Mutating a nanobody against an anti-sigma factor antagonist

The target is an anti-sigma factor antagonist from Phytohabitans, possibly just one domain of the protein. All the structures and binding effects described here come from computed predictions rather than measurements.

Target sequence: MTRLTTTVRIGQRYVRLSLAGEIDLSSVDVLLRGQGEALAGAATRRLHGVVVDLDRVTFLDSTGIGVLVGGFREASAAGLTYRLENPHGAVARVLDVSGVLPTLAPPRRAA

Starting nanobody: DVQLQASGGGSVQAGGSLRLSCVASQNRSRPYYMGWYRQVPGSQRERVALIWLSFKIYAGSVEGRFTISRDNAKNSIYLQMNNLKPEDSAVYYCRAFYSEDYWGQGTQVTVSS

The predicted pose of the binder on its target:
Amino acid sequence: MTRLTTTVRIGQRYVRLSLAGEIDLSSVDVLLRGQGEALAGAATRRLHGVVVDLDRVTFLDSTGIGVLVGGFREASAAGLTYRLENPHGAVARVLDVSGVLPTLAPPRRAA
Amino acid sequence: DVQLQASGGGSVQAGGSLRLSCVASQNRSRPYYMGWYRQVPGSQRERVALIWLSFKIYAGSVEGRFTISRDNAKNSIYLQMNNLKPEDSAVYYCRAFYSEDYWGQGTQVTVSS
């Protein structure tokens, strides 16, 4: 039974890691593998970084946030950008309360 | 290519301790994450402990008894297993991820009551 699936798509500037399902202790291995593949893909192709797409994520807990923060730290060490996109509902609220959005989803638009 | 060599398994009485070691043959880079998993015949392989960067997680059944540690200079991880129970008997596998997953051959742990 798969509670989380990952899809890695190579773009022109970024690798997009699309996540679908629930992110918690039971699925953290799947997230770590997908994130590692996306980071390696971006690094070997000399892209700008990784975008993690949360559009289809229905649950996120503190273990999952830890893995996402770890992905950001690993990307930074490799000179890559890393950002989250498309959180909604309870997932967006958990990310907001945890205080990670300024780091993981910084504002991108200039005035 | 990466090869993982796990060692330190064996037979022990309940309440005893063992220390597992896993050494990766990779020359230069450190793995993104490493961990210990175990499997009893007829069951799915279960995560015992996982380490990446500064984060560690443990299975609930081993928390407080087992400790994972990592030596990045040697590309090695260890699992200190204290207060062993018969339920901990299994083949223990190490896992390392560089750009893909690699698994060791396993080391048998047998805990007698």
């Amino acid at each position: 039974m798969t509670r989380l699936t990952t899809t890695v798509r190579i773009g022109q500037r970024y690798v997009r890691l699309s996540l679908a399902g629930e992110i918690d202790l039971s699925s953290v291995d799947v997230l770590l593998r997908g994130q590692g593949e996306a980071l390696a893909g971006a690094a070997t192709r000399r892209l700008h970084g990784v975008v993690v797409d949360l559009d289809r994520v229905t649950f996120l807990d503190s273990t999952g946030i830890g893995v996402l923060v770890g992905g950001f730290r690993e990307a930074s060490a490799a000179g890559l950008t890393y950002r989250l996109e498309n959180p909604h509902g309870a997932v967006a609220r958990v990310l907001d309360v945890s205080g990670v959005l300024p780091t993981l989803a910084p504002p991108r638009r200039a005035a | 290519d990466v090869q993982l060599q796990a060692s330190g398994g064996g037979s022990v009485q309940a309440g005893g301790s063992l220390r597992l070691s896993c050494v990766a043959s990779q020359n230069r880079s450190r793995p993104y994450y490493m961990g210990w998993y175990r499997q009893v015949p007829g069951s799915q392989r279960e995560r015992v402990a996982l380490i990446w960067l500064s984060f560690k997680i443990y299975a609930g059944s081993v928390e407080g008894r087992f400790t994972i540690s990592r030596d990045n200079a040697k590309n090695s991880i260890y699992l200190q297993m204290n207060n062993l129970k018969p339920e901990d008997s299994a083949v223990y596998y190490c896992r390392a991820f560089y750009s893909e997953d690699y698994w060791g051959q396993g080391t048998q742990v047998t805990v007698s009551s």

The starting design is a single antibody domain of 113 residues, with three binding loops (CDR1, CDR2 and CDR3) on a supporting framework. Modelling leaves it unclear how this design sits on the target. Each step mutates the best design so far and is compared with it. Residues are numbered sequentially along each chain, not by an antibody scheme.

Step 1. The predicted binding call for Y33F, in CDR1, is a gain. The nanobody now settles into a definite position, with its Phe33 against Leu32 on a target helix. The mutation removes only a hydroxyl, which may be costly to bury beside a leucine, though there is no reliable earlier pose to compare. Y33F is carried forward.

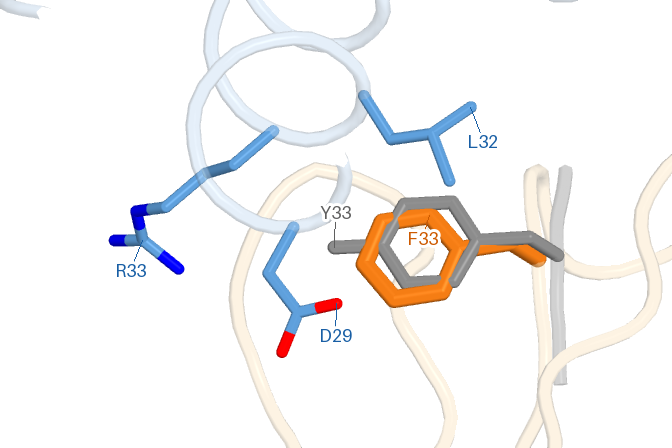
Y33F beside target Asp29, Leu32 and Arg33, with the old side chain gray, the new one orange and target residues blue, as in all the close-ups. Each close-up shows one of several predicted models, with close polar atoms joined by dashes; the text counts only contacts that most of the models share.

Step 2. With the best design so far as the baseline, L53I and I57L, both in CDR2, together lower predicted affinity. Position 53 still meets the target's Gly70 and Glu74, and position 57 still meets its Leu25 and Val28. Each swap moves a branch in the side chain, which could affect the fit, but the contacts do not explain the loss or show which mutation causes it. Neither is kept.

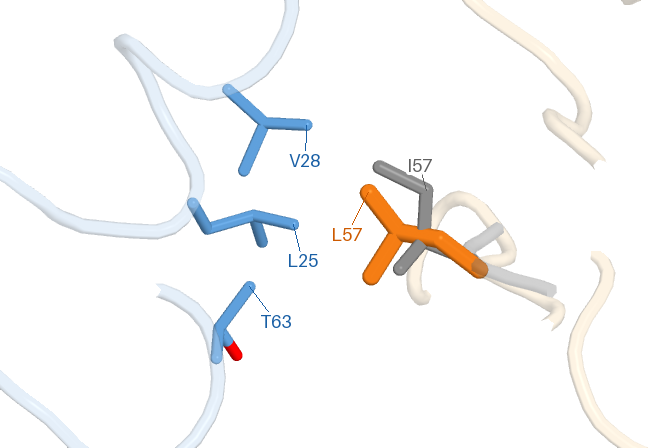
I57L with target Leu25, Val28 and Thr63.

Step 3. The expected effect of W52F, in CDR2, on affinity is strongly beneficial. The nanobody's Trp52 rests on target Leu32 and Val67, and Phe52 holds these while also reaching Gly70 and Glu74. Glycine has no side chain, so it leaves an open patch on a helix where the smaller ring can probably nestle more closely. W52F is carried forward.

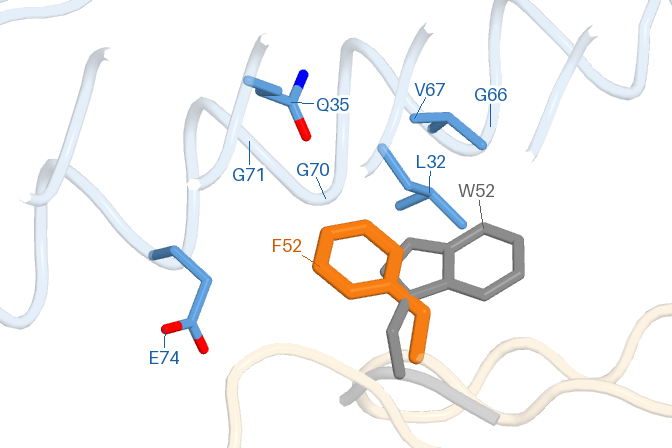
W52F among target Leu32, Val67, Gly70 and Glu74.

Step 4. When Y32E is introduced into CDR1, predicted binding is greatly weakened. The nanobody's Tyr32 lies across target Leu32, Gly36, Leu39 and Glu74, and both touches and hydrogen-bonds to Gln35. With glutamate there, the complex has no dependable arrangement. Losing the broad ring and bringing a negative charge near the target's Glu74 may both contribute. Tyr32 stays.

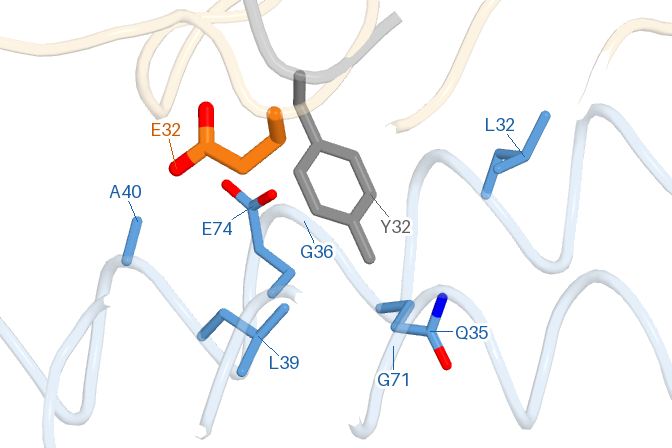
Y32E near target Gln35, Gly36, Leu39 and Glu74.

Step 5. In a word, the prediction for I57L on its own is neutral. In the current design, Ile57 touches target Val28, whereas Leu57 also reaches Leu25 and Thr63, and the nanobody's Phe55 picks up target Val67. The added contacts bring no clear benefit, so the mutation is dropped. This points toward L53I as the trouble in step 2, although the background has since changed.

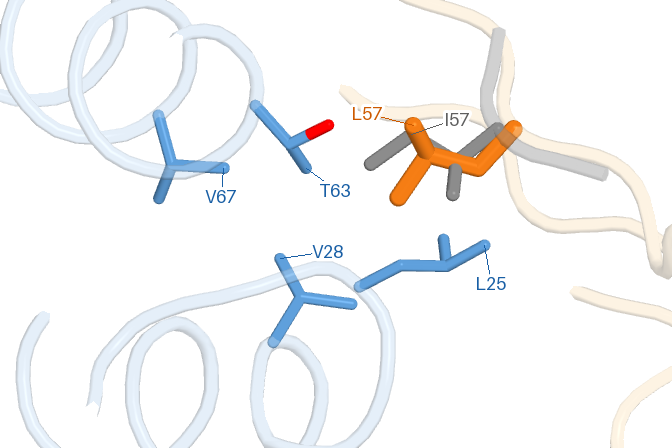
I57L with target Leu25, Val28, Thr63 and Val67.

Step 6. For P31A, in CDR1, the predicted call is a gain in binding. Neither proline nor alanine makes lasting contact with the target, so contacts cannot account for it. Proline restricts the backbone, and replacing it may help the loop position the neighboring Tyr32 and Phe33. P31A is carried forward.

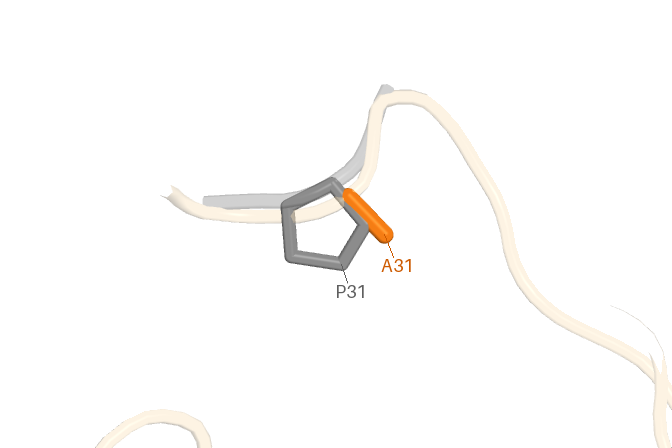
P31A, with no target residue close enough to be drawn.

Step 7. Against the best design so far, F52H sharply lowers predicted affinity. Phe52 in this design sits on target Leu32, Val67 and Gly70, and histidine loses Val67. A smaller, more polar ring seems a poor match for this largely nonpolar patch. Phe52 stays.

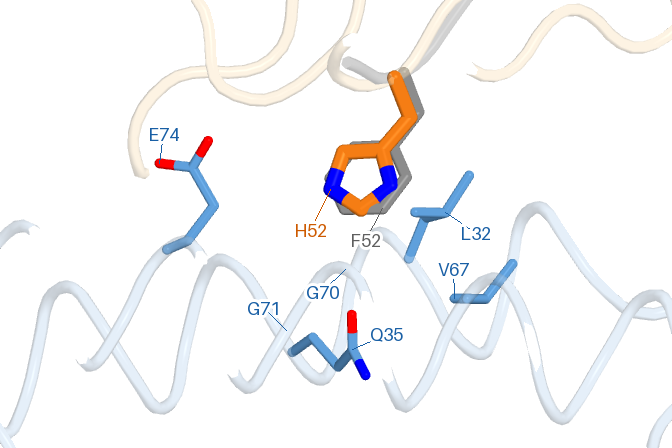
F52H with target Leu32, Val67 and Gly70.

Step 8. The modelled effect of the reversal F52W is strongly detrimental to affinity. Tryptophan keeps target Leu32 and Val67 but gives up Gly70. Elsewhere, the nanobody's Tyr32 loses its packing against target Gln35, and its Leu50 replaces its Arg47 against target Asp29. The bulkier ring appears to shift the wider interface, consistent with step 3, and it is discarded.

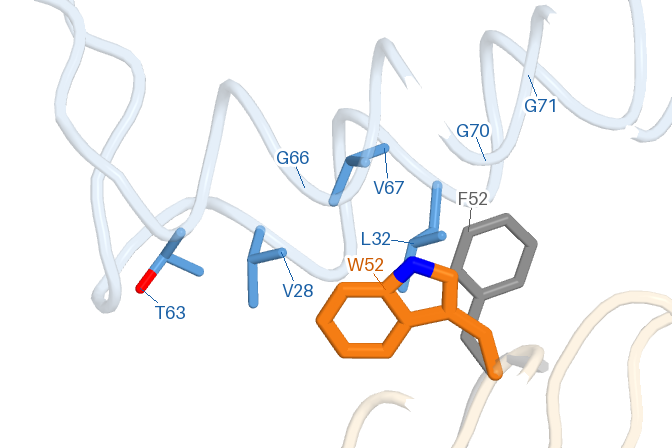
F52W with target Leu32, Val67 and Gly70.

Step 9. With F97L introduced into CDR3, binding is predicted to be much weaker. The nanobody's Phe97 covers target Arg33, Gly36 and Glu37, while the leucine variant finds no settled position. A flat ring can lie over a glycine and along the carbon stems of charged side chains, which branched leucine probably does less well. Phe97 stays.

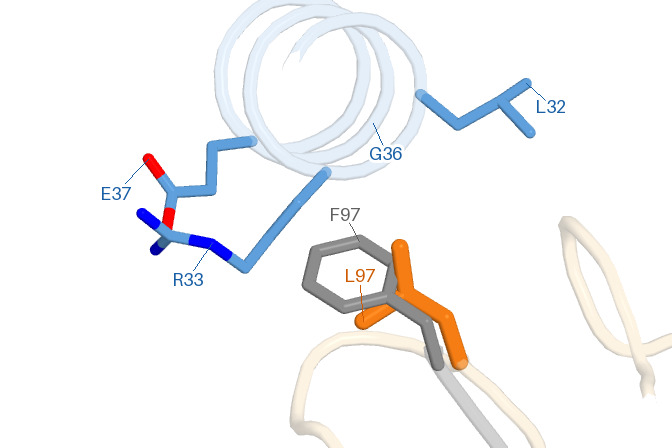
F97L beside target Arg33, Gly36 and Glu37.

Step 10. Summed up briefly, F52Y is predicted to be much worse. Tyrosine retains the contacts with target Leu32, Val67 and Gly70, and adds hydrogen bonds to Gln35, Glu74 and the backbone of Gly70 and Gly71. Meanwhile, the nanobody's Phe97 loses target Glu37. New hydrogen bonds do not guarantee a gain: here they may fail to repay the cost of stripping water from the hydroxyl and making room for it. The mutation is dropped.

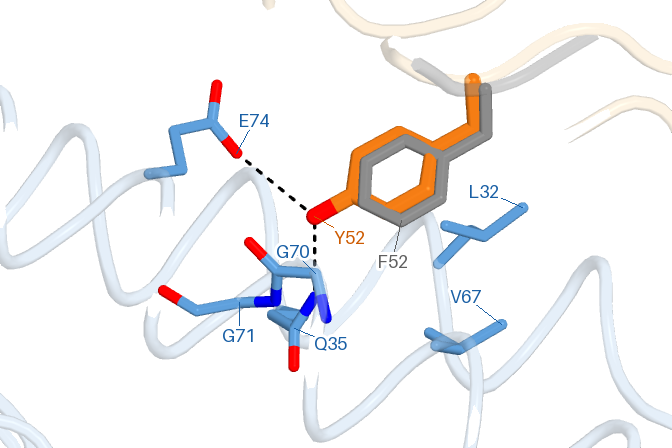
F52Y among target Leu32, Gln35, Val67, Gly70, Gly71 and Glu74.

Step 11. The computed binding call for F52I is a large loss. Where phenylalanine spans target Leu32, Val67 and Gly70, isoleucine leaves the nanobody without a reliable placement. Being hydrophobic is apparently not enough, and the substitutions here together suggest a need for a flat, nonpolar ring of the right size. Phe52 remains.

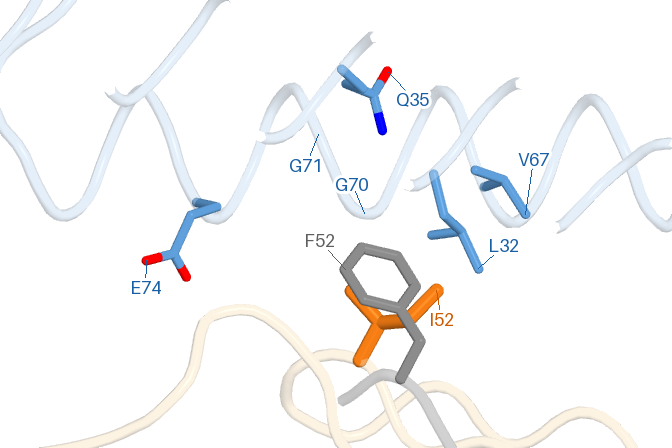
F52I near target Leu32, Val67 and Gly70.

Step 12. Relative to the best design so far, L53V greatly lowers expected affinity. The nanobody's Leu53 leans on target Gly70 and Glu74, but with valine the docking becomes uncertain. Valine is shorter and branches next to the backbone, so it may fall short of that helix. Leu53 stays.

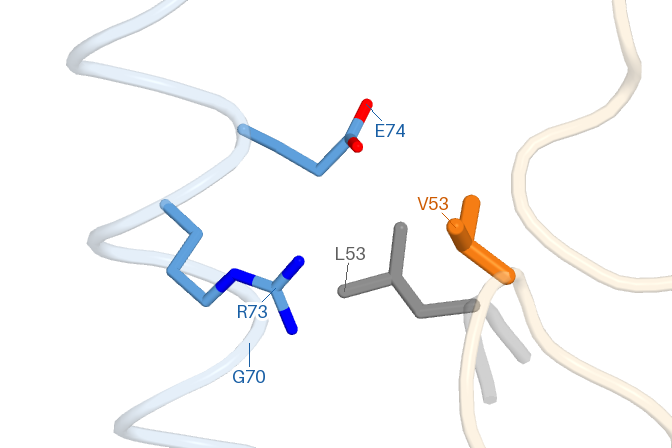
L53V laid onto the earlier design's pose, with target Gly70, Arg73 and Glu74.

Step 13. The predicted effect of Y32Q in CDR1 with L53A in CDR2 is strongly detrimental. The pair removes the ring over target Gln35, Gly36 and Leu39 along with the leucine against Gly70, and both of those side chains also touch Glu74. No clear pose survives. Lost packing is a likely cause, but the share of each mutation is unknown. Both are discarded.

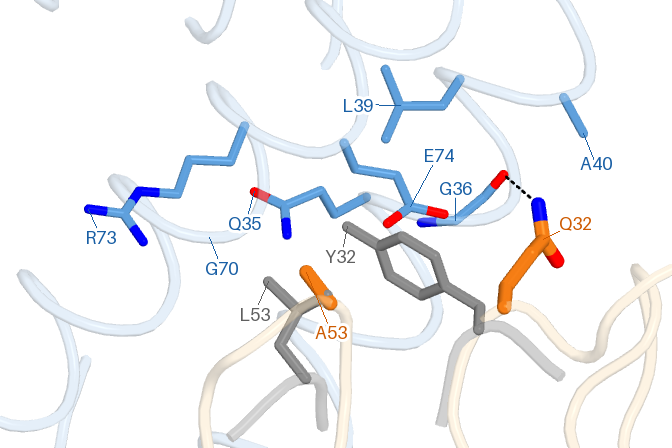
Y32Q and L53A with target Gln35, Gly36, Leu39, Gly70 and Glu74.

Step 14. Introducing L53T is predicted to weaken binding severely. Leucine's contacts with target Gly70 and Glu74 give way to an unresolved interface. Threonine is shaped like valine but is more polar, and their shared outcome suggests that leucine's reach and shape matter. Leu53 is retained.

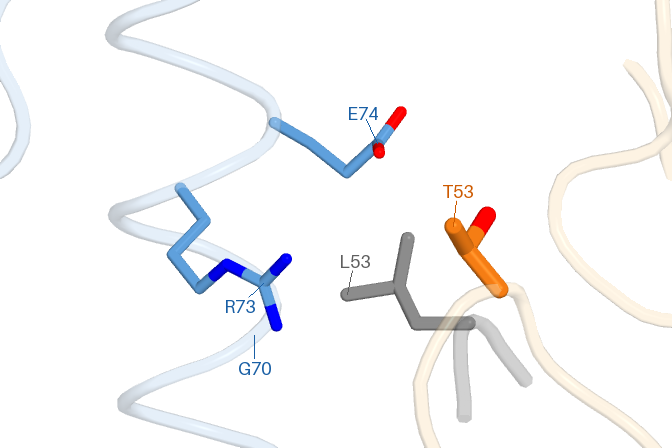
L53T laid onto the earlier design's pose, with target Gly70, Arg73 and Glu74.

Step 15. The one-word forecast for F55L, in CDR2, is better. Phe55 has no consistent contact with the target, while Leu55 just grazes its Thr63, Gly66 and Val67. A smaller, more flexible side chain may tuck against this helix more easily, though such light contact is only a partial explanation. F55L is carried forward.

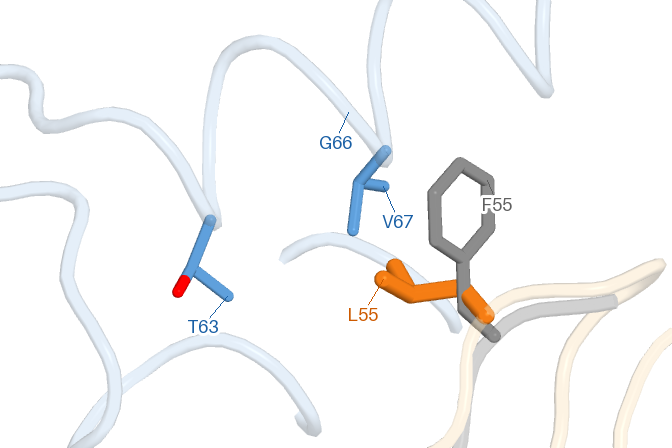
F55L beside target Thr63, Gly66 and Val67.

Step 16. The predicted call for Y32K together with L53I is a large loss of binding. The nanobody's Lys32 keeps target Gly36 and forms a salt bridge with Glu74, but gives up tyrosine's contacts with Gln35 and Leu39. Ile53 touches only target Gly70, and the nanobody's Arg30 loses its own salt bridge to Glu74. One ion pair thus replaces another while packing shrinks, which could explain the result, though neither mutation is tested alone. Both are dropped.

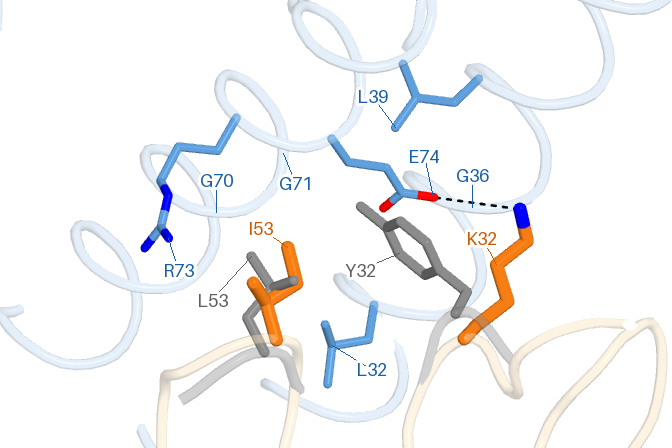
Y32K and L53I with target Gly36, Leu39, Gly70 and Glu74.

Step 17. Taking the best design so far as the baseline, I57Y in CDR2 and Y98F in CDR3 together raise predicted affinity. Ile57 here meets target Val28 and Thr63, and the larger Tyr57 extends to Leu25 as well. Position 98 has no persistent target contact before or after. Elsewhere, the nanobody's Phe33 gains target Arg33, its Arg47 trades Asp29 for Leu25, and its Leu50 takes up Asp29. Fuller coverage around the target's Leu25 loop is a plausible reason, but neither mutation can be credited separately. Both are carried forward.

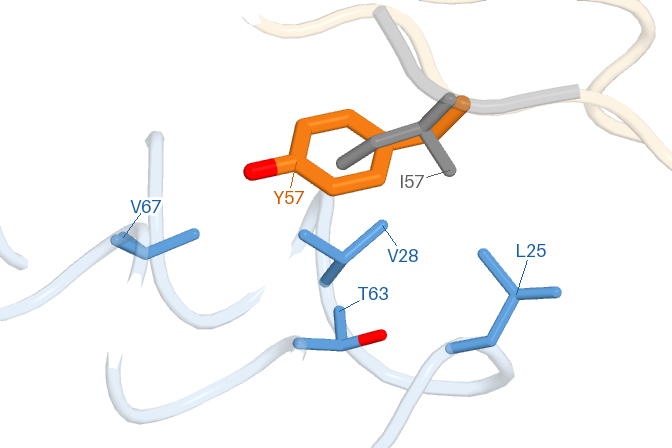
I57Y with target Leu25, Val28 and Thr63.

Step 18. The expected effect of D101W, in CDR3, is a steep drop in affinity. The nanobody's Asp101 only brushes target Arg33, yet with tryptophan the complex loses its defined arrangement. So faint a contact explains little. The aspartate may offset nearby positive charge or support the loop's shape, or tryptophan may simply be too bulky. Asp101 stays.

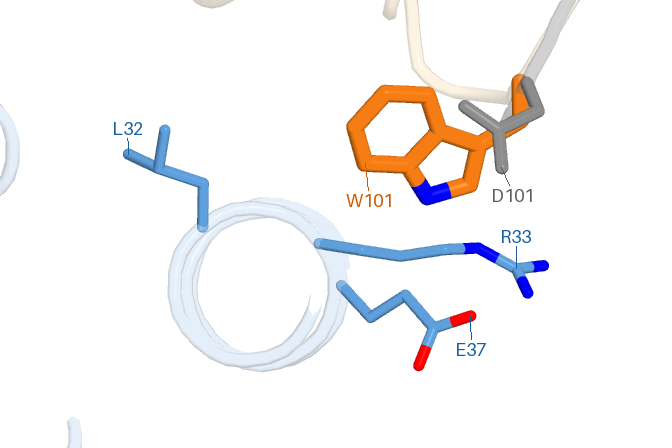
D101W laid onto the earlier design's pose, with target Leu32, Arg33 and Glu37.

The best design overall comes from step 17 and carries P31A, Y33F, W52F, F55L, I57Y and Y98F. It is predicted to bind far better than the start, with a confidently modelled interface.

Final nanobody: DVQLQASGGGSVQAGGSLRLSCVASQNRSRAYFMGWYRQVPGSQRERVALIFLSLKYYAGSVEGRFTISRDNAKNSIYLQMNNLKPEDSAVYYCRAFFSEDYWGQGTQVTVSS

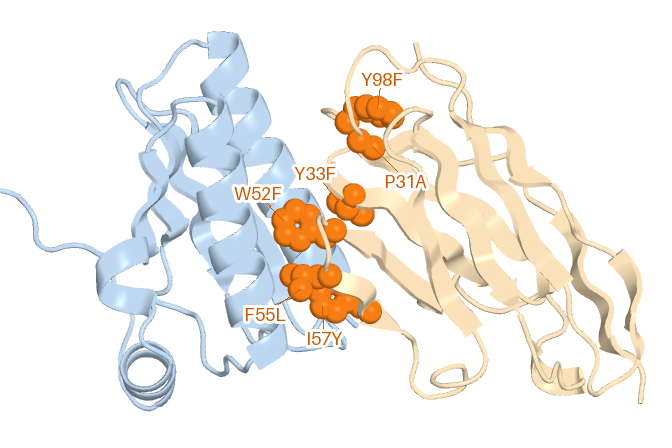
The whole final complex, with the target pale blue, the nanobody pale orange and side chains that differ from the start as orange spheres.

What this target wants, according to the predictions, is well-fitted packing across the helical stretches from Val28 to Ala40 and from Thr63 to Glu74, where glycines leave room for close approach. On the nanobody, the predictions favor Phe52 over target Leu32, Val67 and Gly70, Tyr32 over Gln35, Gly36 and Leu39, Phe33 against Leu32 and Arg33, and Phe97 across Arg33, Gly36 and Glu37. They favor leucine at 53 against target Gly70 and Glu74, leucine at 55 beside Gly66, and alanine over proline at 31. Tyr57, by target Leu25, Val28 and Thr63, is supported only in combination with Phe98.

Polar contacts complete the modelled interface: the nanobody's Arg30 pairs with target Glu74, and its framework residues Tyr37 and Arg47 hydrogen-bond to Asp29 and the Leu25 backbone, respectively. None of these nanobody residues is mutated, nor is its Arg95, which lies close to the like charge of target Arg33, so their worth remains untested.

The predictions argue against a larger, more polar or nonaromatic side chain at nanobody position 52, giving up the ring at 32 or 97, shortening Leu53, and putting tryptophan at 101. Throughout, they favor preserving a close fit over trading it for a new hydrogen bond or salt bridge.